Researcher: The target is a stress-response A/B barrel domain-containing protein from Talaromyces.

Target sequence: MSVTHCLFLKFKPDSEVSREVKAKTYLDLLGLKENCRHPDTGKPYMLSIKGGMDNSVEEGGSKGMTHGFVMEFASVEDRNYYIHEDPHHLRLEDQIRAIMEDGVAVDFTPTIFYDWASKDDNGTKINGSKANGKK

Starting minibinder: DFEEQLKEFLEHFKAQIDEMKAENEKEPDEEQAKEIASLEDLYEEVKPKAKELIRRNRRRRRDDDDDDDDD

In silico complex, binder last:
């Protein structure tokens, strides 16, 4: 099952972090598409990345986030490797944390809006039953 | 689409610098001129890196397409 990873960041202002550092970080983020690779095969596994500066028009809609990035993975396994193990991601995460004020991530599998079978009445996750089911 | 995004990244970067230069010609400011020079140096640094990412992506896609192409 594919995963869309949405990352919204509030970078520190130009008075605290230079435009140069931020522009290099934007390029490093886009470069993940090419640089994130399976160690066994050397093949890139990030299907796509898009990013840019907030230009939303709804008042208060951005919640102060300055930039958005949307990444796509073919599988939960590829997304999990990216988040937890890929050294290009882990190094870039440290770089971003040093220059950001806030951030939010939302991940989803397209068309999956419900997880009723995987949660009890209190919203507690039922053992191992996840959106990564077989279909 | 990745290649086009990197090209647009570079084009917008350059366009921002050009706009700053035009404003500085109208209302000269020494601090702004220093910032413009710094951003021009940055552009010359990031341009080859972005082009390298594009080149690597072209090689990968060409190799993958050849493997998938029956002819």
């Amino acid at each position: 099952m594919s995963v869309t990873h949405c990352l919204f960041l509030k970078f520190k202002p130009d008075s605290e972090v230079s435009r140069e550092v931020k522009a290099k970080t934007y390029l490093d983020l886009l470069g993940l598409k090419e640089n994130c690779r399976h160690p066994d095969t050397g093949k890139p596994y990030m299907l796509s990345i898009k990013g840019g500066m907030d230009n939303s028009v709804e008042e208060g809609g951005s919640k102060g986030m300055t930039h958005g990035f949307v990444m796509e993975f073919a599988s939960v396994e590829d997304r999990n490797y990216y988040i937890h193990e890929d050294p290009h991601h882990l190094r870039l995460e440290d770089q971003i944390r040093a220059i950001m004020e806030d951030g939010v991530a939302v991940d989803f599998t397209p068309t999956i809006f419900y997880d009723w079978a995987s949660k009890d009445d209190n919203g507690t996750k039922i053992n191992g039953s996840k959106a990564n089911g077989k279909k | 689409d990745f290649e086009e995004q990197l090209k647009e990244f570079l084009e917008h970067f350059k366009a921002q610098i050009d706009e700053m230069k035009a404003e500085n010609e109208k209302e000269p400011d020494e601090e702004q001129a220093k910032e413009i020079a710094s951003l021009e140096d940055l552009y010359e640094e990031v341009k080859p890196k972005a082009k390298e990412l594009i080149r690597r992506n072209r090689r990968r896609r060409r190799d993958d397409d050849d493997d998938d192409d029956d002819d």

Modeller: All structures and binding effects here come from computation rather than measurement.

Researcher: What does mutating the binder's leucine 53 to glutamine do?

Modeller: Leu53, in helix 2, has no assignable contacts, since the starting design cannot be placed reliably on the target. The mutation is computed to be unfavorable. Placement stays uncertain, so contacts offer no explanation.

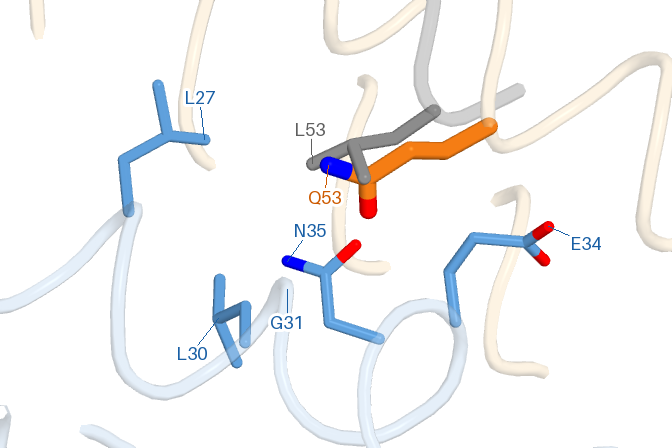
Leucine 53 to glutamine near target Leu27, Gly31 and Glu34, with the old side chain gray, the new one orange and target residues blue. Throughout, dashed lines are the polar contacts of just the one model drawn; the discussion ignores those that don't recur across predictions.

Researcher: And leucine 6 to glutamine in helix 1, with leucine 42 to isoleucine in helix 2?

Modeller: Neither leucine has known partners. Predicted binding is reduced, and the mutant also lacks a dependable position.

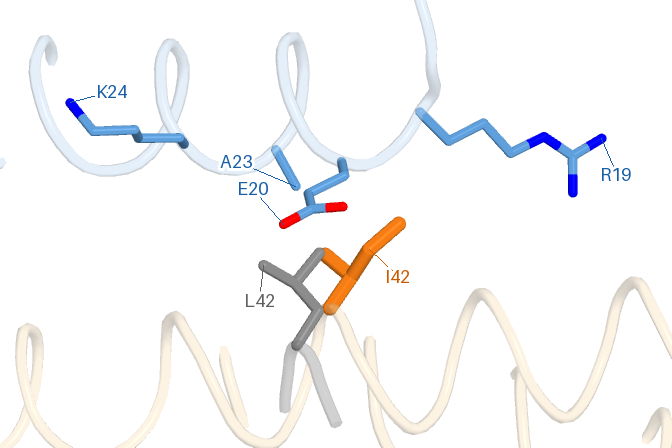
Leucine 42 to isoleucine near target Glu20, Ala23 and Lys24.

Researcher: Leucine 6 to valine with methionine 20 to asparagine, both in helix 1?

Modeller: Their original contacts are likewise unknown. This mutant is inferior by the score, with no trustworthy interface to show why.

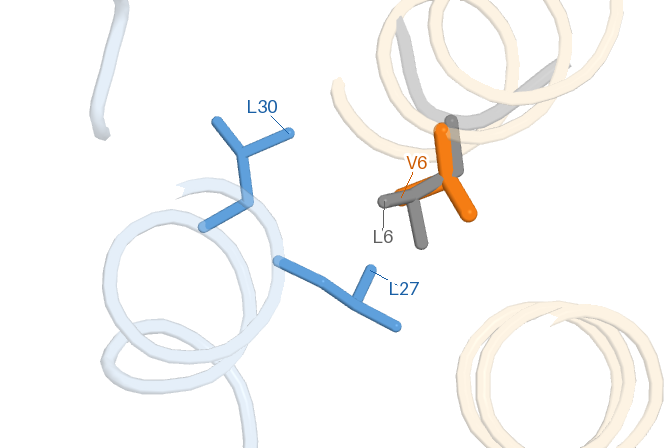
Leucine 6 to valine near target Leu27 and Leu30.

Researcher: What about glutamate 35 to lysine and serine 38 to aspartate?

Modeller: These helix 2 residues have no established partners either. The pair is predicted to diminish binding, and the docking remains unresolved.

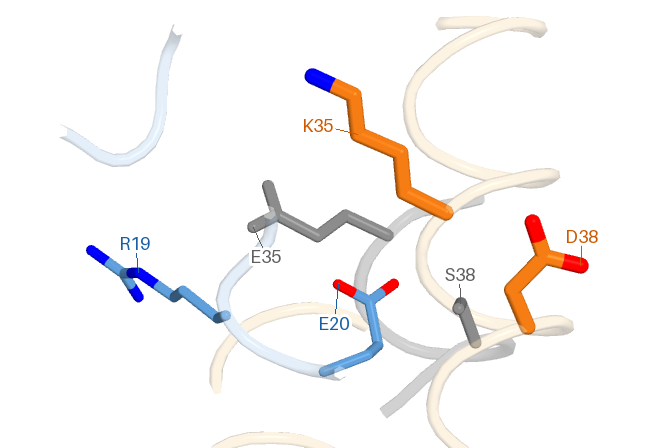
Glutamate 35 to lysine and serine 38 to aspartate near target Arg19 and Glu20.

Researcher: Valine 46 to leucine, in the same helix?

Modeller: Val46 has no defined contacts. Predicted binding is improved, and this mutant becomes the incumbent. The binder now takes a credible position, with Leu46 against target Lys24 and Leu27. The longer side chain probably reaches nonpolar surface that valine cannot.

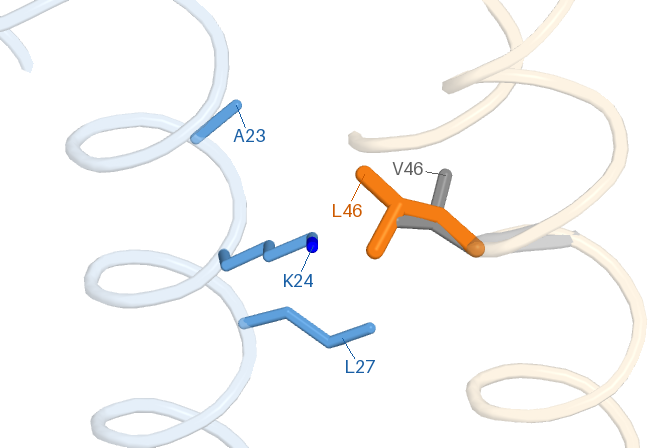
Valine 46 to leucine near target Ala23, Lys24 and Leu27.

Researcher: Next, alanine 50 to lysine and leucine 53 to lysine?

Modeller: Ala50 grazes target Leu27, while Leu53 rests on target Gly31 and Glu34. The mutant is far inferior by the score and loses its defined placement. Burying charge here may be costly, though the two mutations cannot be separated.

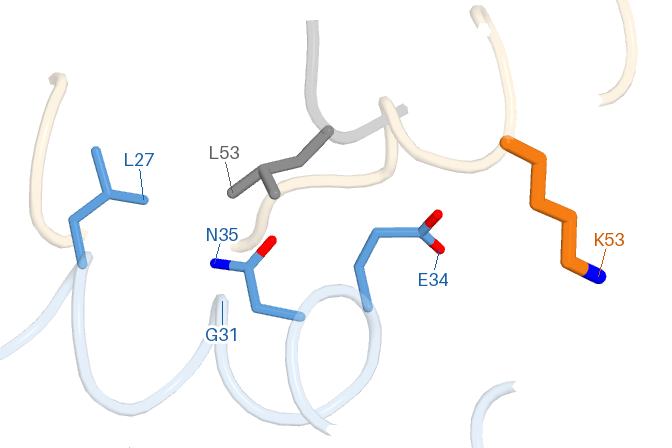
Leucine 53 to lysine, overlaid on the earlier design's pose, near target Leu27, Gly31 and Glu34.

Researcher: Phenylalanine 2 to glutamate with glutamate 45 to lysine?

Modeller: Phe2, in helix 1, lies against target Lys33 and Glu34, and Glu45, in helix 2, forms a salt bridge with target Lys24. Predicted binding is sharply reduced, and no reliable complex emerges. Losing the ring or facing lysine with lysine could each contribute.

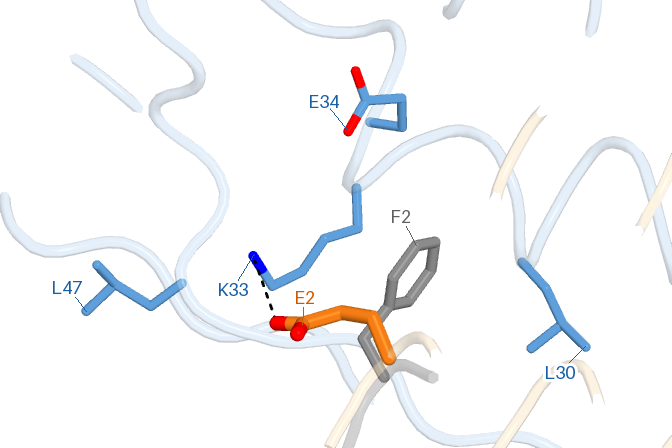
Phenylalanine 2 to glutamate near target Leu30, Lys33 and Glu34.

Researcher: How about phenylalanine 9 to tryptophan and lysine 49 to methionine?

Modeller: Phe9, in helix 1, covers target Tyr26, Leu27 and Leu30, while Lys49, in helix 2, brushes that same Leu27. The combination is computed to be strongly unfavorable, leaving the binder's position uncertain. Tryptophan may be too bulky, but it is not tested alone.

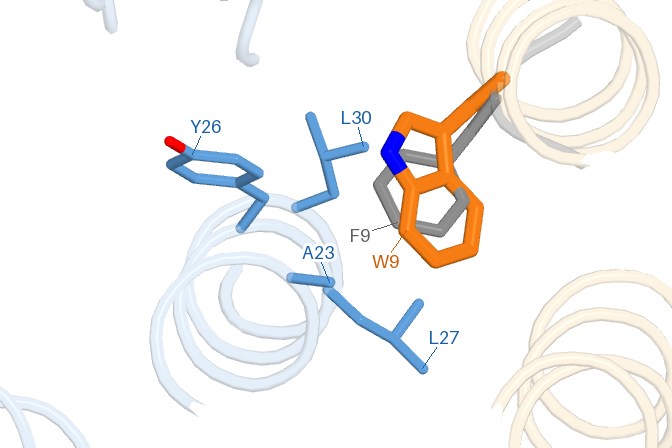
Phenylalanine 9 to tryptophan near target Tyr26, Leu27 and Leu30.

Researcher: Leucine 6 to alanine and glutamate 35 to alanine?

Modeller: Leu6 leans on target Leu30, and Glu35 pairs with target Arg19. These mutations are predicted to diminish binding greatly. The docking becomes unreliable, plausibly because alanine supplies neither leucine's bulk nor glutamate's charge.

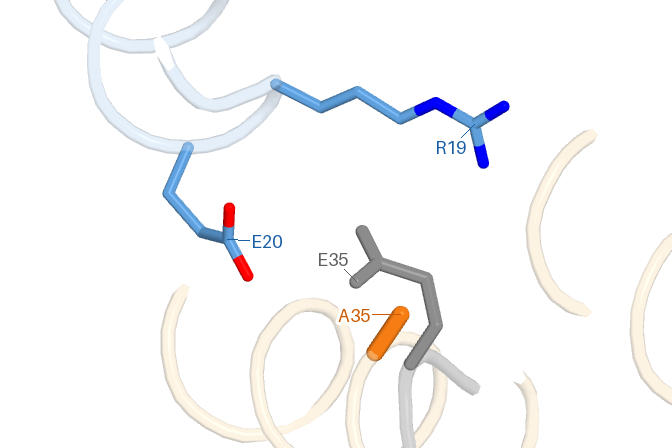
Glutamate 35 to alanine near target Arg19 and Glu20.

Researcher: In helix 2, leucine 39 to isoleucine with asparagine 57 to tyrosine?

Modeller: Leu39 lightly touches target Arg19 and Glu20, and Asn57 skims target Lys33 and Glu34. The result is inferior by the score. Ile39 keeps no lasting contact and Tyr57 still only skims, so the extra bulk apparently buys nothing.

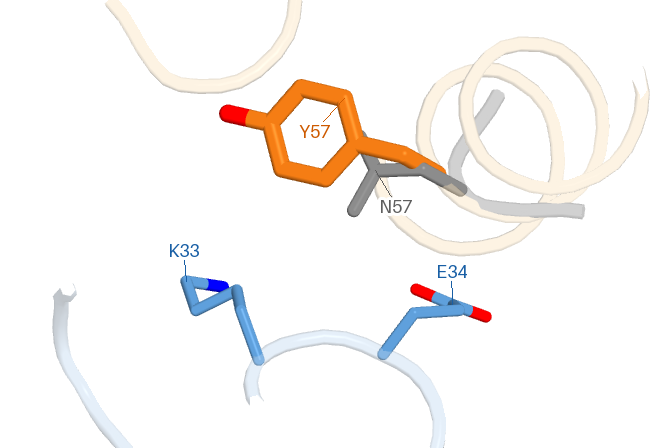
Asparagine 57 to tyrosine near target Lys33 and Glu34.

Researcher: Glutamate 35 to lysine again, now with glutamate 45 to aspartate?

Modeller: The glutamates form salt bridges with target Arg19 and Lys24, respectively. Predicted binding is reduced, and neither replacement holds a steady contact. Lysine carries the same charge as arginine, and aspartate is probably too short.

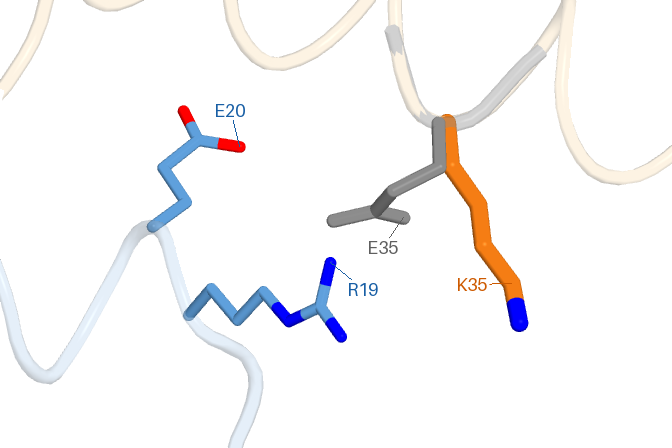
Glutamate 35 to lysine near target Arg19 and Glu20.

Researcher: Glutamate 35 to aspartate plus leucine 53 to alanine?

Modeller: Glu35 pairs with target Arg19, and Leu53 covers target Gly31 and Glu34. Shortening both is computed to be highly unfavorable, and the binder no longer settles in place. Lost reach at either position could be responsible.

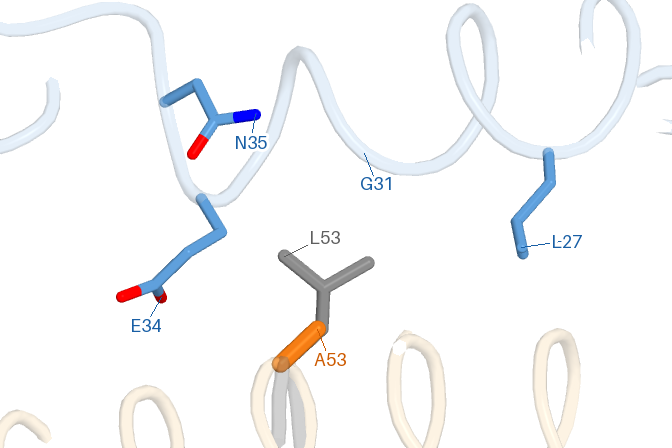
Leucine 53 to alanine near target Leu27, Gly31 and Glu34.

Researcher: In helix 1, phenylalanine 2 to tyrosine and glutamine 16 to methionine?

Modeller: Phe2 contacts target Lys33 and Glu34, while Gln16 has no consistent partner. The pair is predicted to boost binding and joins the incumbent. Tyr2 keeps those contacts, adds packing with target Leu30 and Ile49, and hydrogen-bonds to the Leu30 backbone. Met16 and Leu39 now rest on target Arg19, although Glu45 and Leu46 lose hold of target Lys24. Either mutation could explain the gain.

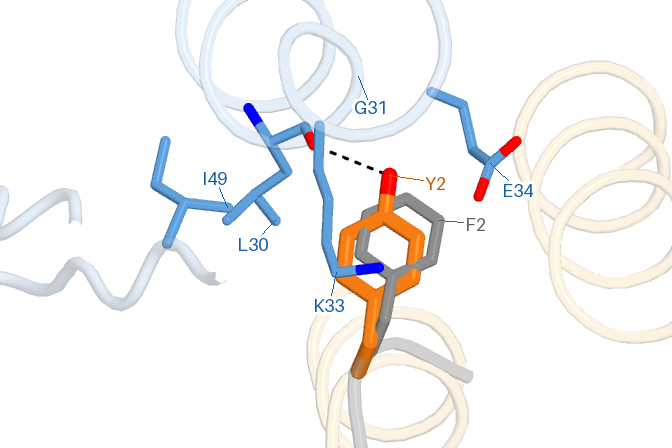
Phenylalanine 2 to tyrosine near target Leu30, Lys33, Glu34 and Ile49.

Researcher: What if we revert leucine 46 to valine?

Modeller: Leu46 now sits on target Ala23 and Leu27. With the reversion, predicted binding is greatly reduced. Valine only grazes Leu27, and Met16 slips off target Arg19, suggesting that leucine's reach helps seat both helices.

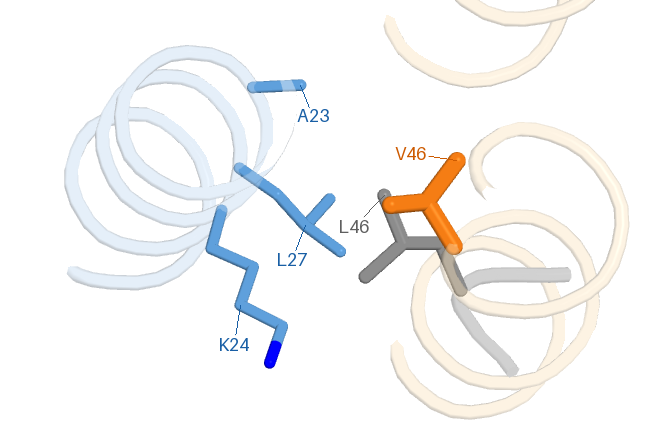
Leucine 46 to valine near target Ala23, Lys24 and Leu27.

Researcher: Serine 38 to asparagine?

Modeller: Ser38 hydrogen-bonds to target Glu20. Predicted binding is essentially unchanged, so the incumbent stays. Asn38 lies against Glu20 instead, perhaps an even trade.

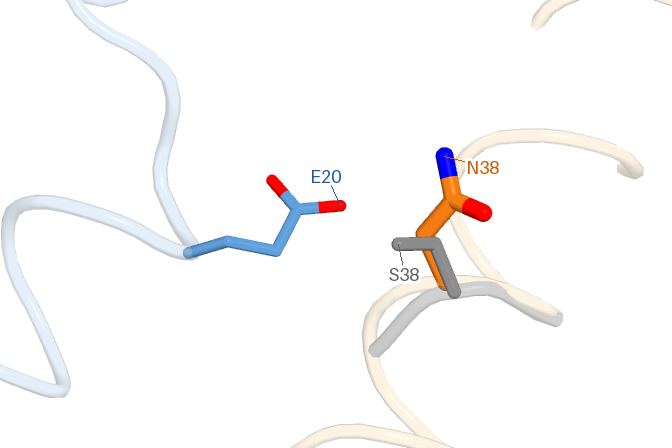
Serine 38 to asparagine near target Glu20.

Researcher: Leucine 42 to threonine?

Modeller: Leu42 lies across target Glu20 and Lys24. The mutant is superior by the score and becomes the incumbent. Thr42 keeps both contacts, Glu45 and Leu46 regain target Lys24, and Ala50 settles onto target Leu27. A smaller, more polar residue may let helix 2 sit closer to these charged side chains.

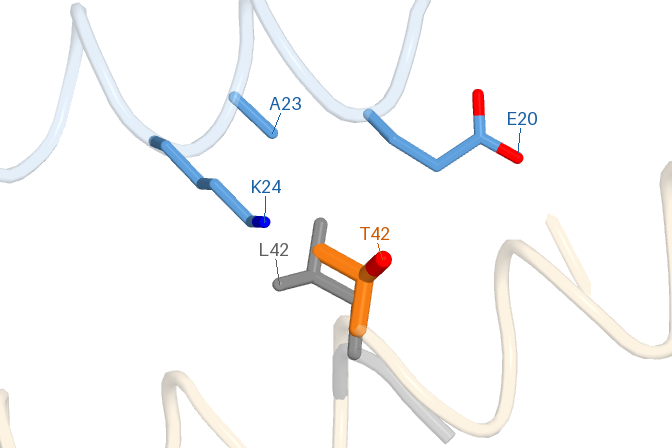
Leucine 42 to threonine near target Glu20, Ala23 and Lys24.

Researcher: Lysine 49 to arginine with arginine 60 to threonine, both in helix 2?

Modeller: Lys49 just reaches target Leu27. Arg60 forms a salt bridge with target Glu34 and touches Pro44, but sits near the target's positive Lys33 and Arg37. The pair is computed to be favorable and is carried forward. Arg49 lies along target Leu27 and forms a salt bridge with Asp28. Thr60 keeps Pro44 and hydrogen-bonds to Glu34 and Arg37, while Leu39 loses a backbone hydrogen bond to target Glu20. Both the new charge pair and relieved repulsion may help.

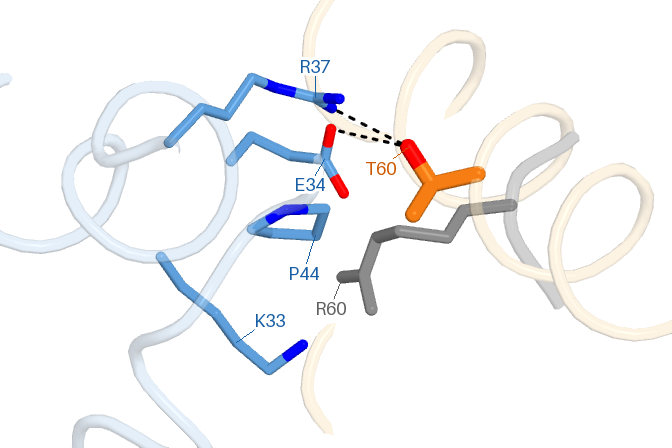
Arginine 60 to threonine near target Lys33, Glu34, Arg37 and Pro44.

Researcher: And leucine 53 to lysine on its own?

Modeller: Leu53 spans target Leu27, Gly31 and Glu34. This single mutation is predicted to diminish binding severely, and the binder loses its reliable placement. Glycine leaves a hollow that leucine probably fills well, which fits the poorer predictions for mutants with glutamine, alanine or lysine here.

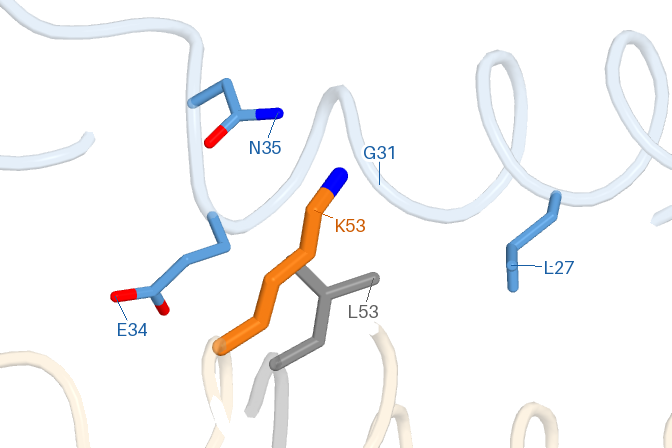
Leucine 53 to lysine near target Leu27, Gly31 and Glu34.

Researcher: Lysine 14 to leucine and methionine 20 to valine?

Modeller: In helix 1, Lys14 has no stable target contact, and Met20 only brushes target Arg19. Predicted binding is about the same, and the incumbent stands. Leu14 stays clear and Val20 makes the same glancing contact, so both positions seem peripheral.

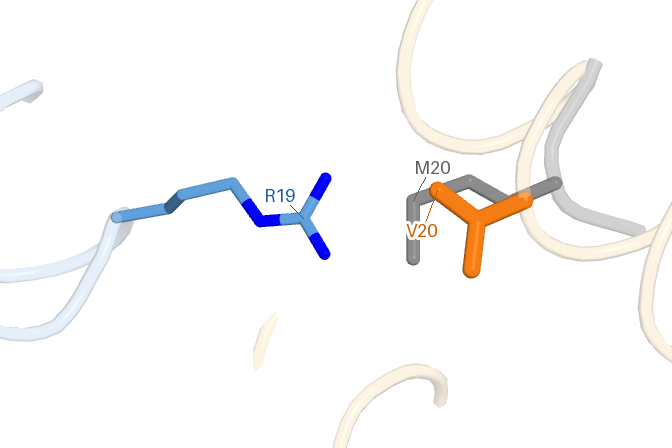
Methionine 20 to valine near target Arg19.

Researcher: Which design is best overall?

Modeller: The incumbent, carrying Tyr2, Met16, Thr42, Leu46, Arg49 and Thr60. It is far superior to the start by the score, with a confidently predicted interface.

Final sequence: DYEEQLKEFLEHFKAMIDEMKAENEKEPDEEQAKEIASLEDTYEELKPRAKELIRRNRRTRRDDDDDDDDD

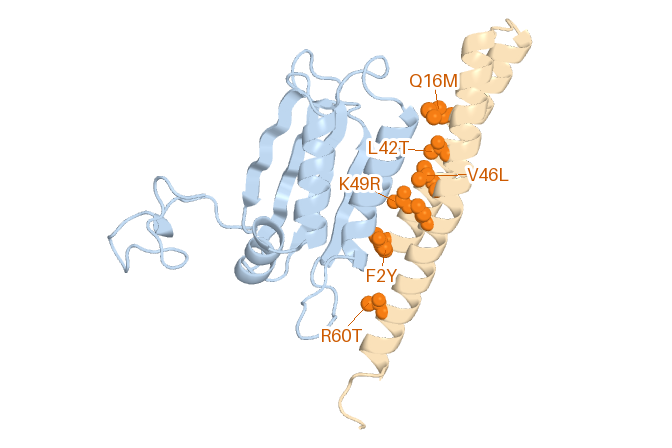
The final complex, with the target pale blue, the binder pale orange and side chains that differ from the start as orange spheres.

Researcher: What does this target want from a binder?

Modeller: The predictions favor nonpolar cover over target Ala23, Tyr26, Leu27, Leu30 and Gly31. The binder's Leu46 and Leu53 have the clearest support, with Leu6 and Phe9 alongside. Tyr2 adds a ring that can also hydrogen-bond to the target backbone, and Met16 rests on target Arg19.

Around that core, they favor long, complementary charges: binder Glu35 for target Arg19, Glu45 for Lys24, and Arg49 for Asp28. Threonine suits binder position 42 and appears to suit position 60, between mixed target charges.

They argue against shortening Leu46 or putting charge at position 53. Less certainly, since those mutations come in pairs, they disfavor trimming Leu6, enlarging Phe9, replacing the ring at position 2 with an acid, and shortening or reversing the charges of Glu35 and Glu45.